Nanobody substitutions against a DUF1971 domain-containing protein

A bulky tryptophan sits on one of the strands of the target, a DUF1971 domain-containing protein from Alphaproteobacteria, in a site that also includes a tyrosine and several proline-rich loops. The binder is a nanobody of 124 residues, numbered sequentially along its chain, as is the target. However believable they seem, all structures and binding effects here are computed, not measured.

Target sequence: MSDPDIQVSRAQPYRSTPIFDENSLPVALRERHDTKPGVWGLIRVLEGRLKLTILDPLYEAILEPDRPGVVIPQQPHFVTPIGAMKMQVDFYKEPPSTEP

Starting nanobody: QVQLVESVGGLVQPGDSLRLSCAASGPGFEYYEMAWFRQVPGKEREFVSHISLRGRTSYADSVEGRFTISRDSAKRTVYLQMNTLAPEDTAAYYCAAVLPQLGVPPSERRPISWGQGTLVTVSS

The two are predicted to dock like this:
Amino acid sequence: MSDPDIQVSRAQPYRSTPIFDENSLPVALRERHDTKPGVWGLIRVLEGRLKLTILDPLYEAILEPDRPGVVIPQQPHFVTPIGAMKMQVDFYKEPPSTEP
Amino acid sequence: QVQLVESVGGLVQPGDSLRLSCAASGPGFEYYEMAWFRQVPGKEREFVSHISLRGRTSYADSVEGRFTISRDSAKRTVYLQMNTLAPEDTAAYYCAAVLPQLGVPPSERRPISWGQGTLVTVSS
Repeated sequence: MSDPDIQVSRAQPYRSTPIFDENSLPVALRERHDTKPGVWGLIRVLEGRLKLTILDPLYEAILEPDRPGVVIPQQPHFVTPIGAMKMQVDFYKEPPSTEP
Repeated sequence: QVQLVESVGGLVQPGDSLRLSCAASGPGFEYYEMAWFRQVPGKEREFVSHISLRGRTSYADSVEGRFTISRDSAKRTVYLQMNTLAPEDTAAYYCAAVLPQLGVPPSERRPISWGQGTLVTVSS
């Protein structure tokens, strides 16, 4: 017996940031930074829009509630609020699931 | 940054097969999903196929059953086996590196890095 939804376990984050808005988002996240070795980041937007800039290779994406961003281990990046927004970062020790 | 170089394409006849390869160099290859796109002159690049980090594949309807994507992590190489080629398959083919994206089908994910492209011509 197998149920695809039950059999395909999604990766689970081991840690998440607080929810930030455009005023509380720490400067460290607005400037070049990366994750620890082996650590993936999933940048979720709960409300509004957030720009993700990845620096190597250079890549920009607008993140929205239905379009989170993934950063690979040790990938230099930063985020920039586009107006009012709320966001949260989840950290994973394996690739985040591609399903909602 | 990751760099991608496609093999030389070619001129083939309808019904022929051709295998493209894409060699990856630079950091991060082991973390990217890989894809092939193609572009007919005057048209936008279109999705051809994708392979996830865990080896799951997907294909555009127009090539499913005829094309196969595969990946050899030890050789840092991605392949596209193209069988039963038709004139409609004539295009520049591009290897691409793609970040995993939640909630976005593979065909709609915008690559983070591209190869320079290689021309495949199927005679009419």

At the start, the binder's Gln1 lies against target Asp56 and Pro57. In CDR1, Tyr31 covers target Trp40, Ile72 and Pro73, and Tyr32 also meets Ile72. Leu53 in CDR2 rests on target Trp40 and Pro95. From CDR3, Leu99, Arg110 and Ile112 gather around target Tyr59, while Leu102 reaches target Leu42, Pro68 and Thr98. Every substitution is made in the binder and compared with the current lead, the best design up to that point.

1. How does the Leu99→Met variant fare against the target compared with the starting design? It is predicted to fare about equally. In CDR3, leucine touches target Tyr59, and the longer methionine also reaches Ile72 and Gln75, while binder Pro100 settles against target Val70. The extra nonpolar contact brings no evident benefit, so the starting design remains the lead.

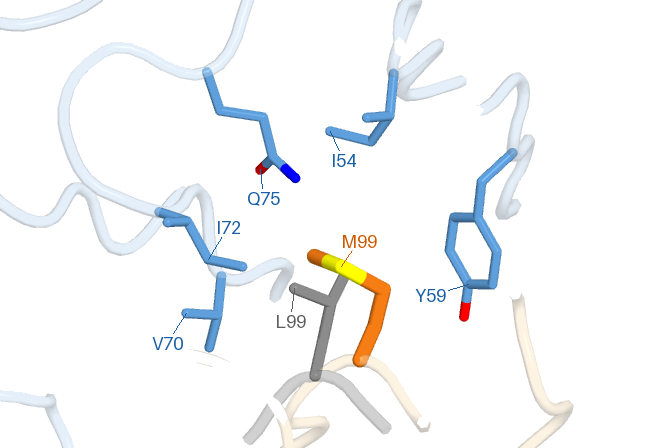
Leu99→Met near target Tyr59, Ile72 and Gln75, with the old side chain gray, the new one orange and target residues blue. Each close-up shows one of several predicted models, with close polar atoms joined by dashes; the text goes by what most predictions agree on, which may be fewer bonds.

2. How would you describe the impact of Leu99→Asn on binding? Positive, the prediction says. Asparagine gives up leucine's contact with target Tyr59 but hydrogen-bonds to the Val70 backbone and to Gln75. Binder Pro100 now meets target Val70 and Ile72, and binder Ser52 bonds to target Glu99. The amide probably satisfies polar groups that a hydrocarbon cannot, and this variant becomes the current lead.

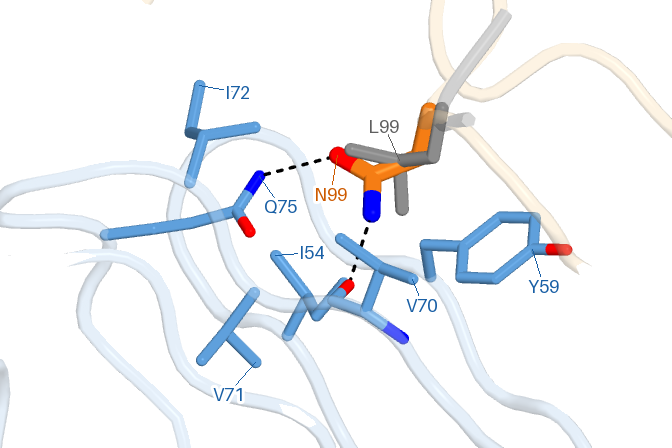
Leu99→Asn with target Tyr59, Val70, Ile72 and Gln75.

3. Does the Arg109→Glu variant still hold onto the target as well as before? No, it is predicted to hold on less well. This CDR3 arginine has no stable contact with the target, and glutamate only grazes target Tyr59. Binder Pro100 loses target Val70 and binder Ile112 loses target Ile54, so the charge reversal may act indirectly by unsettling the loop. Arg109 stays.

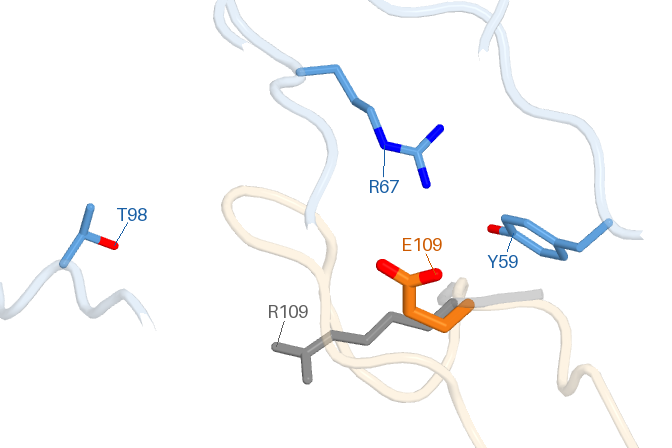
Arg109→Glu with target Tyr59, Arg67 and Thr98.

4. If Arg56→Val were made, would binding to the target suffer? No, it is expected to hold steady. Valine lies against target Glu99 just as this CDR2 arginine does, and binder Gln101 gains a hydrogen bond to target Tyr59. The positive charge seems dispensable despite the acidic neighbor. The lead is unchanged.

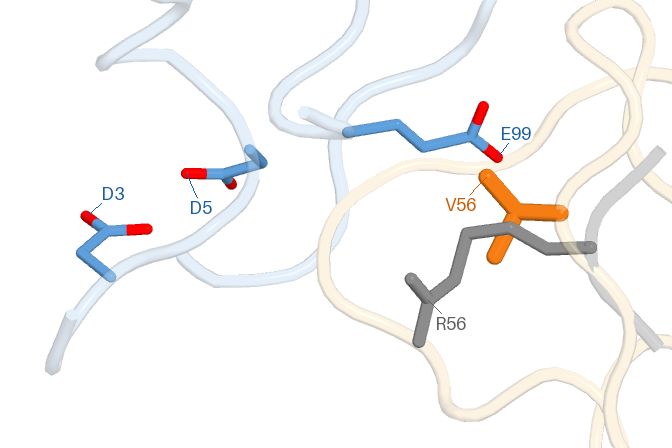
Arg56→Val with target Asp3, Asp5 and Glu99.

5. How does the Ser113→Lys variant fare compared with the current lead? It is predicted to fare better. Serine, at the end of CDR3, hardly reaches target Pro57, whereas lysine rests against it. The long aliphatic stem plausibly covers the proline ring in a way that serine cannot. Lys113 joins Asn99 in the lead.

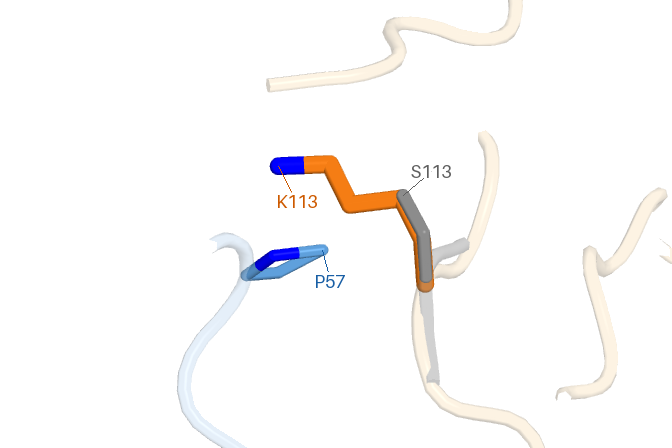
Ser113→Lys beside target Pro57.

6. What is the impact of Asn99→Ser on binding? Strongly negative, by prediction. Asparagine hydrogen-bonds to the target's Val70 backbone and Gln75, but with serine the complex cannot be modelled reliably, so no new contacts can be described. Serine may be too short either to bridge those partners or to fill the space as leucine does. Asn99 is retained.

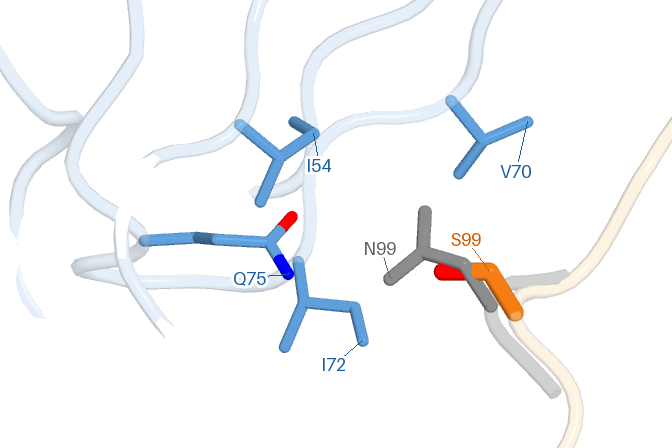
Asn99→Ser with target Ile54, Val70, Ile72 and Gln75.

7. Does the Gly28→Arg variant hold onto the target as well as the current lead does? Yes, and it is predicted to hold on even better. This CDR1 glycine only brushes target Ile72. Arginine forms a salt bridge with target Asp56, hydrogen-bonds to that residue's backbone and lies along Ile72 and Gln75. Its length and charge appear well matched to an acid beside a nonpolar surface, and Arg28 is carried forward.

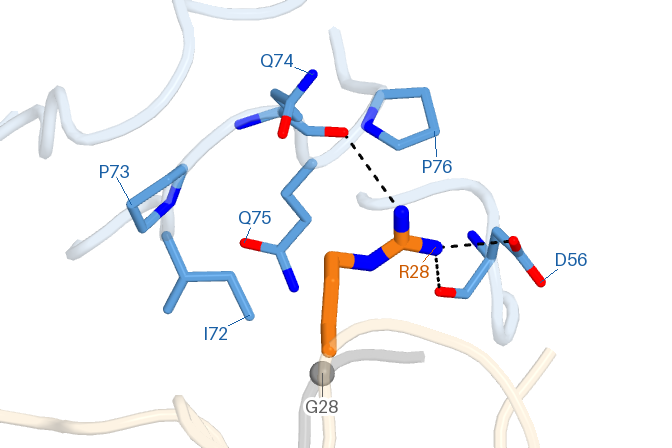
Gly28→Arg with target Asp56, Ile72 and Gln75.

8. If Asn99→Phe were made, would binding suffer? Yes, predicted binding would suffer badly. The ring contacts target Ile54, Tyr59, Ile72 and Gln75 but cannot make asparagine's hydrogen bonds. Binder Leu102 gains target Thr98, while binder Val104, Ile112 and Lys113 lose target Arg67, Ile54 and Pro57, respectively. Since leucine and methionine lack those bonds too, the size of the loss suggests that the rigid ring also displaces CDR3. The lead keeps Asn99.

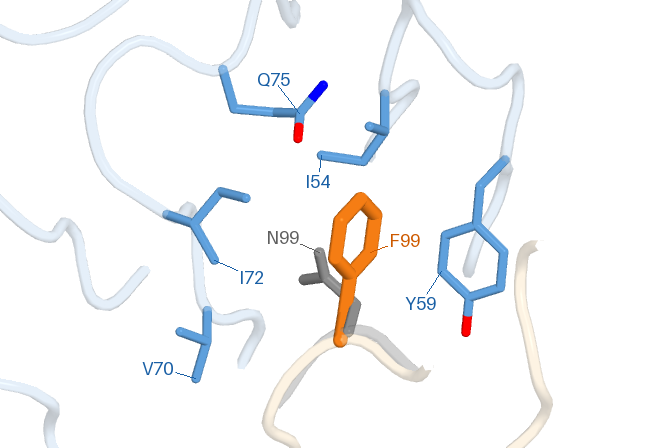
Asn99→Phe with target Ile54, Tyr59, Ile72 and Gln75.

9. How does the Arg54→Lys variant compare with the current lead? The two are predicted to fare about equally. In CDR2, arginine rests on target Glu99 and hydrogen-bonds to the backbone of target Pro100. Lysine keeps the contact and bonds to the Glu99 backbone instead. Either long, basic side chain seems able to engage the target's tail, and Arg54 stays.

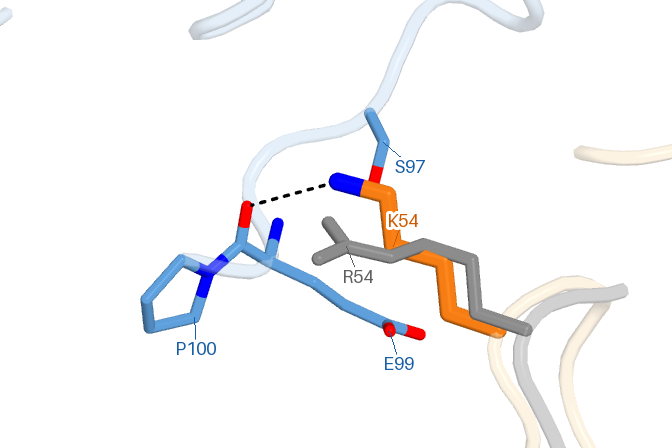
Arg54→Lys with target Ser97, Glu99 and Pro100.

10. How would you describe the effect of Leu102→Ser on binding? Negative, according to the prediction. In the current lead, this CDR3 leucine nestles against target Leu42, Pro96 and Ser97. Serine touches only Pro68, and binder Arg56 loses target Glu99. A small polar group probably leaves this largely nonpolar patch uncovered, so Leu102 is kept.

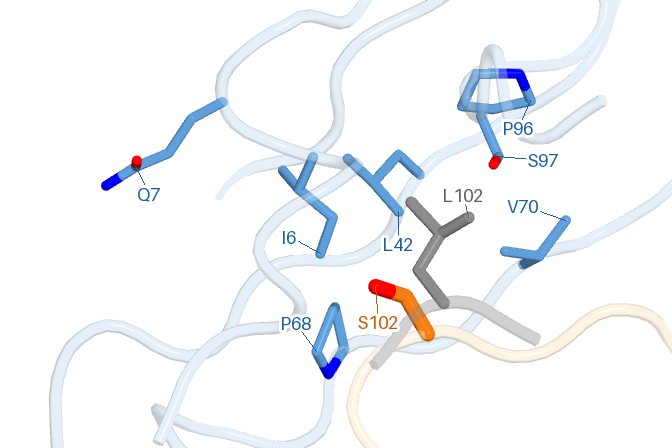
Leu102→Ser with target Leu42, Pro68, Pro96 and Ser97.

11. Does the Arg28→Ile variant still hold on as well as before? No, its predicted hold is far weaker. Isoleucine makes no lasting contact with the target, forfeiting arginine's salt bridge and backbone bond with target Asp56 and its contact with Ile72 and Gln75. Binder Gln1 also comes away from target Asp56 and Pro57. Isoleucine lacks the reach and charge, and its branched shape may disturb this edge of the interface. Arg28 remains.

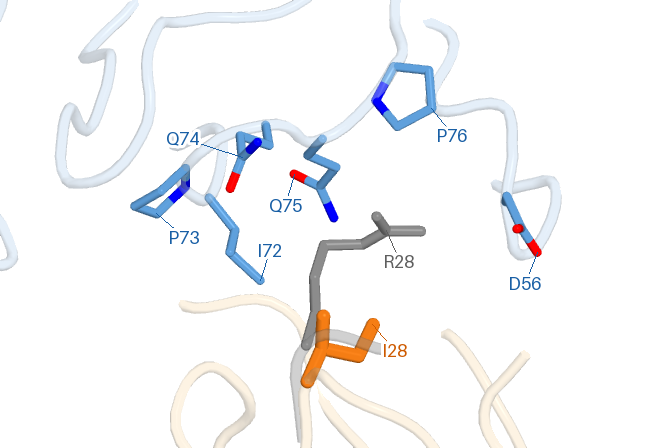
Arg28→Ile with target Asp56, Ile72 and Gln75.

12. If Tyr32→Glu were made, would binding to the target suffer? Yes, it is expected to. Glutamate still touches target Ile72, as the CDR1 tyrosine does, and binder Tyr31 gains contact and a backbone hydrogen bond with target Gly38. However, binder Gln1 loses target Asp56 and Pro57. A carboxylate is probably a poor partner for isoleucine and may be repelled by Asp56. The lead keeps Tyr32.

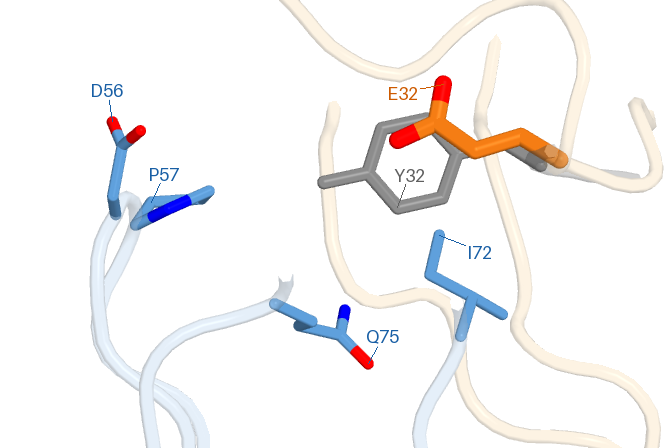
Tyr32→Glu with target Asp56, Pro57 and Ile72.

13. How does the Asn99→Gln variant fare against the target? About as well as the current lead, by prediction. Glutamine preserves the hydrogen bonds to the target's Val70 backbone and Gln75 and adds contact with Ile54 and Tyr59, although binder Ser52, Arg54 and Arg56 lose contacts with target Glu99. The shared amide appears to matter more than its exact length. Asn99 stays in place.

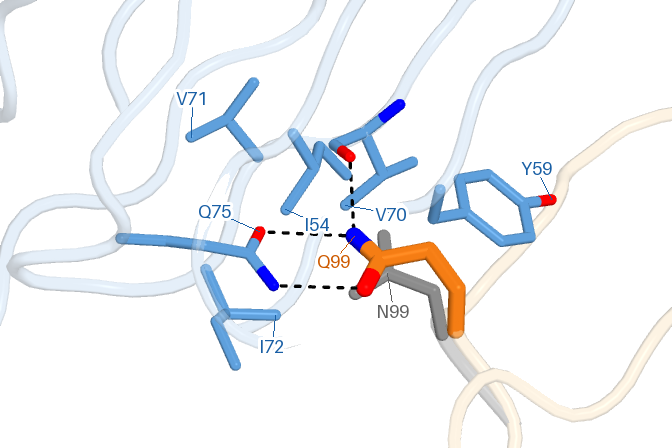
Asn99→Gln with target Ile54, Tyr59, Val70 and Gln75.

14. What impact does Leu102→Ile have on binding? A negligible one, the prediction suggests. Isoleucine keeps leucine's contacts with target Leu42 and Pro96 and trades Ser97 for Pro68 and Val70. Together with the serine result, this implies that the patch needs nonpolar bulk but allows different branching. The lead does not change.

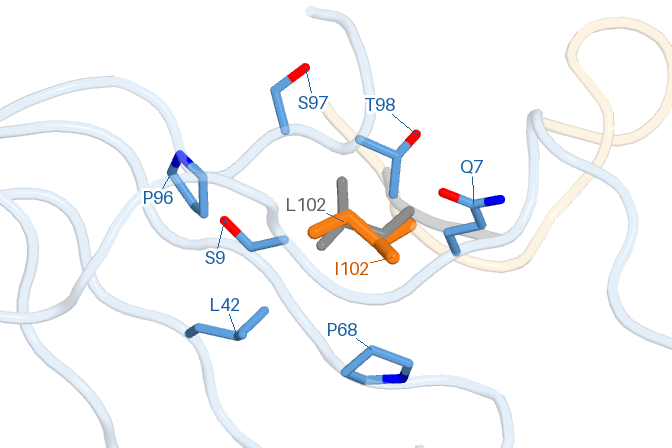
Leu102→Ile with target Leu42, Pro68, Pro96 and Ser97.

15. Does the Arg56→Lys variant keep its hold on the target? Yes, it is predicted to hold on just as well. Arginine touches target Glu99, whereas lysine finds no steady partner, and binder Leu102 picks up target Thr98. As with valine, little seems to depend on this side chain, and Arg56 is retained.

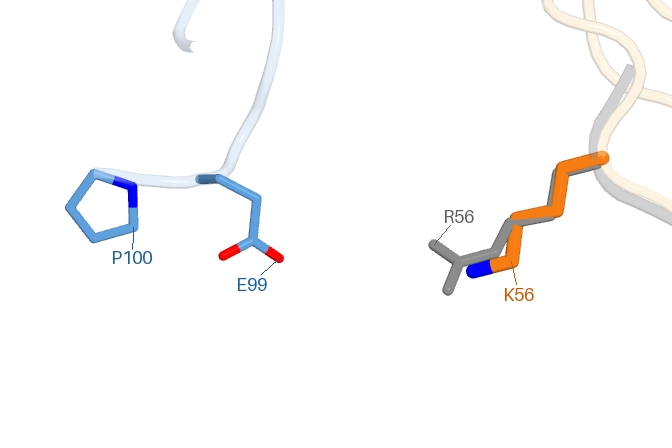
Arg56→Lys with target Glu99 and Pro100.

16. Would binding suffer if Val104→Met were made? No, predicted binding would hold steady. Both side chains lean on target Arg67 from CDR3, and methionine's extra length finds no further partner. A modest nonpolar contact seems to be all this spot offers, so Val104 stays.

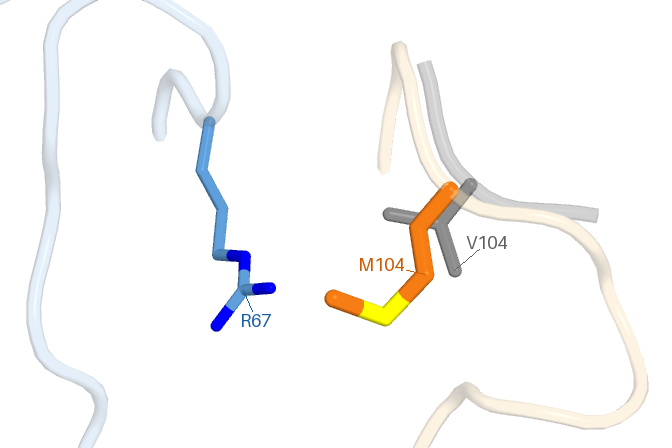
Val104→Met beside target Arg67.

17. How does the Gln101→Met variant fare compared with the current lead? It is expected to fare about equally. This CDR3 glutamine only skims target Tyr59 and Arg67, and methionine makes no consistent contact. Binder Pro100 also loses target Val70, at no apparent cost. Position 101 looks peripheral, and the lead stands.

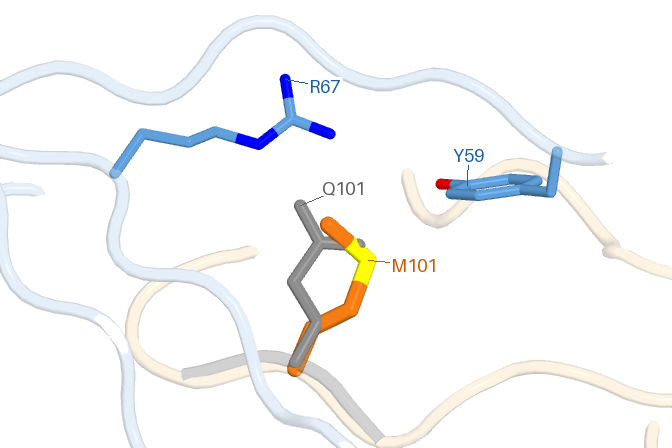
Gln101→Met with target Tyr59 and Arg67.

18. How would you describe the impact of Asn99→Lys? Negative, in the prediction. Lysine keeps the hydrogen bond to the target's Val70 backbone and touches Ile54 and Tyr59, but loses the bond to Gln75, which binder Tyr32 takes up. Binder Pro100 shifts from target Val70 to Trp40, and binder Val104 leaves target Arg67. Unlike an amide, lysine can only donate hydrogen bonds, and its charge may sit poorly among these nonpolar residues. Asn99 is kept.

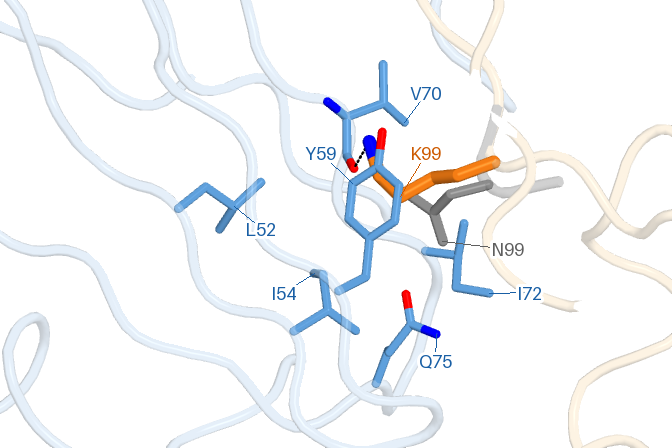
Asn99→Lys with target Ile54, Tyr59, Val70 and Gln75.

19. Does the Ile112→Leu variant still hold onto the target as well as before? Yes, just as well, by prediction. In CDR3, isoleucine contacts target Ile54, Pro57 and Tyr59, and leucine keeps Pro57 and Tyr59. Covering those rings appears to be enough, and the lead retains Ile112.

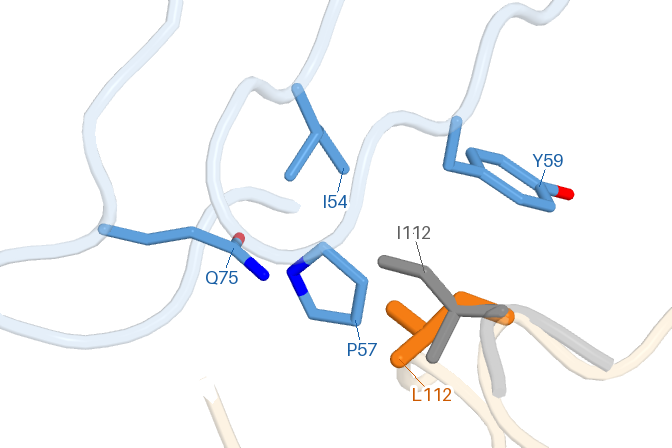
Ile112→Leu with target Ile54, Pro57 and Tyr59.

The best design overall is Gly28→Arg/Leu99→Asn/Ser113→Lys. It is predicted to bind far better than the starting nanobody, and its interface is modelled with confidence.

Final nanobody: QVQLVESVGGLVQPGDSLRLSCAASGPRFEYYEMAWFRQVPGKEREFVSHISLRGRTSYADSVEGRFTISRDSAKRTVYLQMNTLAPEDTAAYYCAAVNPQLGVPPSERRPIKWGQGTLVTVSS

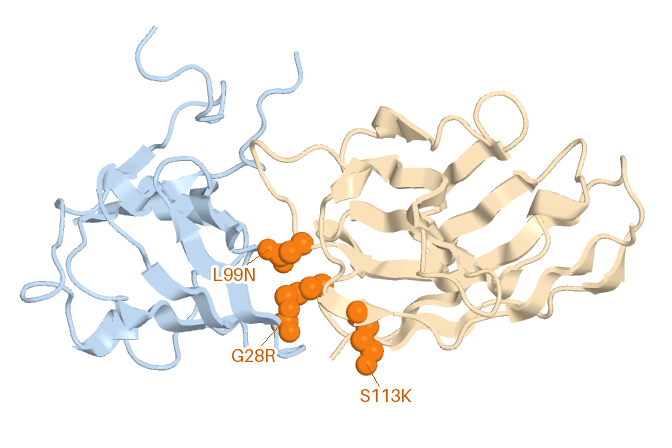
The whole final complex, with the target pale blue, the binder pale orange and the side chains that differ from the start as orange spheres.

What does this target want from a binder? The predictions favor a neutral amide, asparagine or glutamine, at binder position 99, bonding to the target's Val70 backbone and Gln75. They favor arginine at 28 to pair with target Asp56, and lysine over serine at 113 to cover target Pro57. Leucine or isoleucine suits both 102, against target Leu42 and Pro96, and 112, against target Pro57 and Tyr59. Tyrosine is preferred to glutamate at 32, beside target Ile72.

Binder Tyr31 and Leu53 on target Trp40, Arg110 on target Tyr59 and the Glu60 backbone, and Gln1 on target Asp56 and Pro57 also contribute to the modelled interface, though none is varied here. Binder positions 54, 56, 101 and 104 tolerate the substitutions tried, without predicted gain.

The predictions argue most strongly against serine or phenylalanine at 99 and isoleucine at 28. They also disfavor lysine at 99, serine at 102 and glutamate at 32 or 109. Extra contact alone is no assurance of better predicted binding, since the side chain must also suit the chemistry and space the target offers.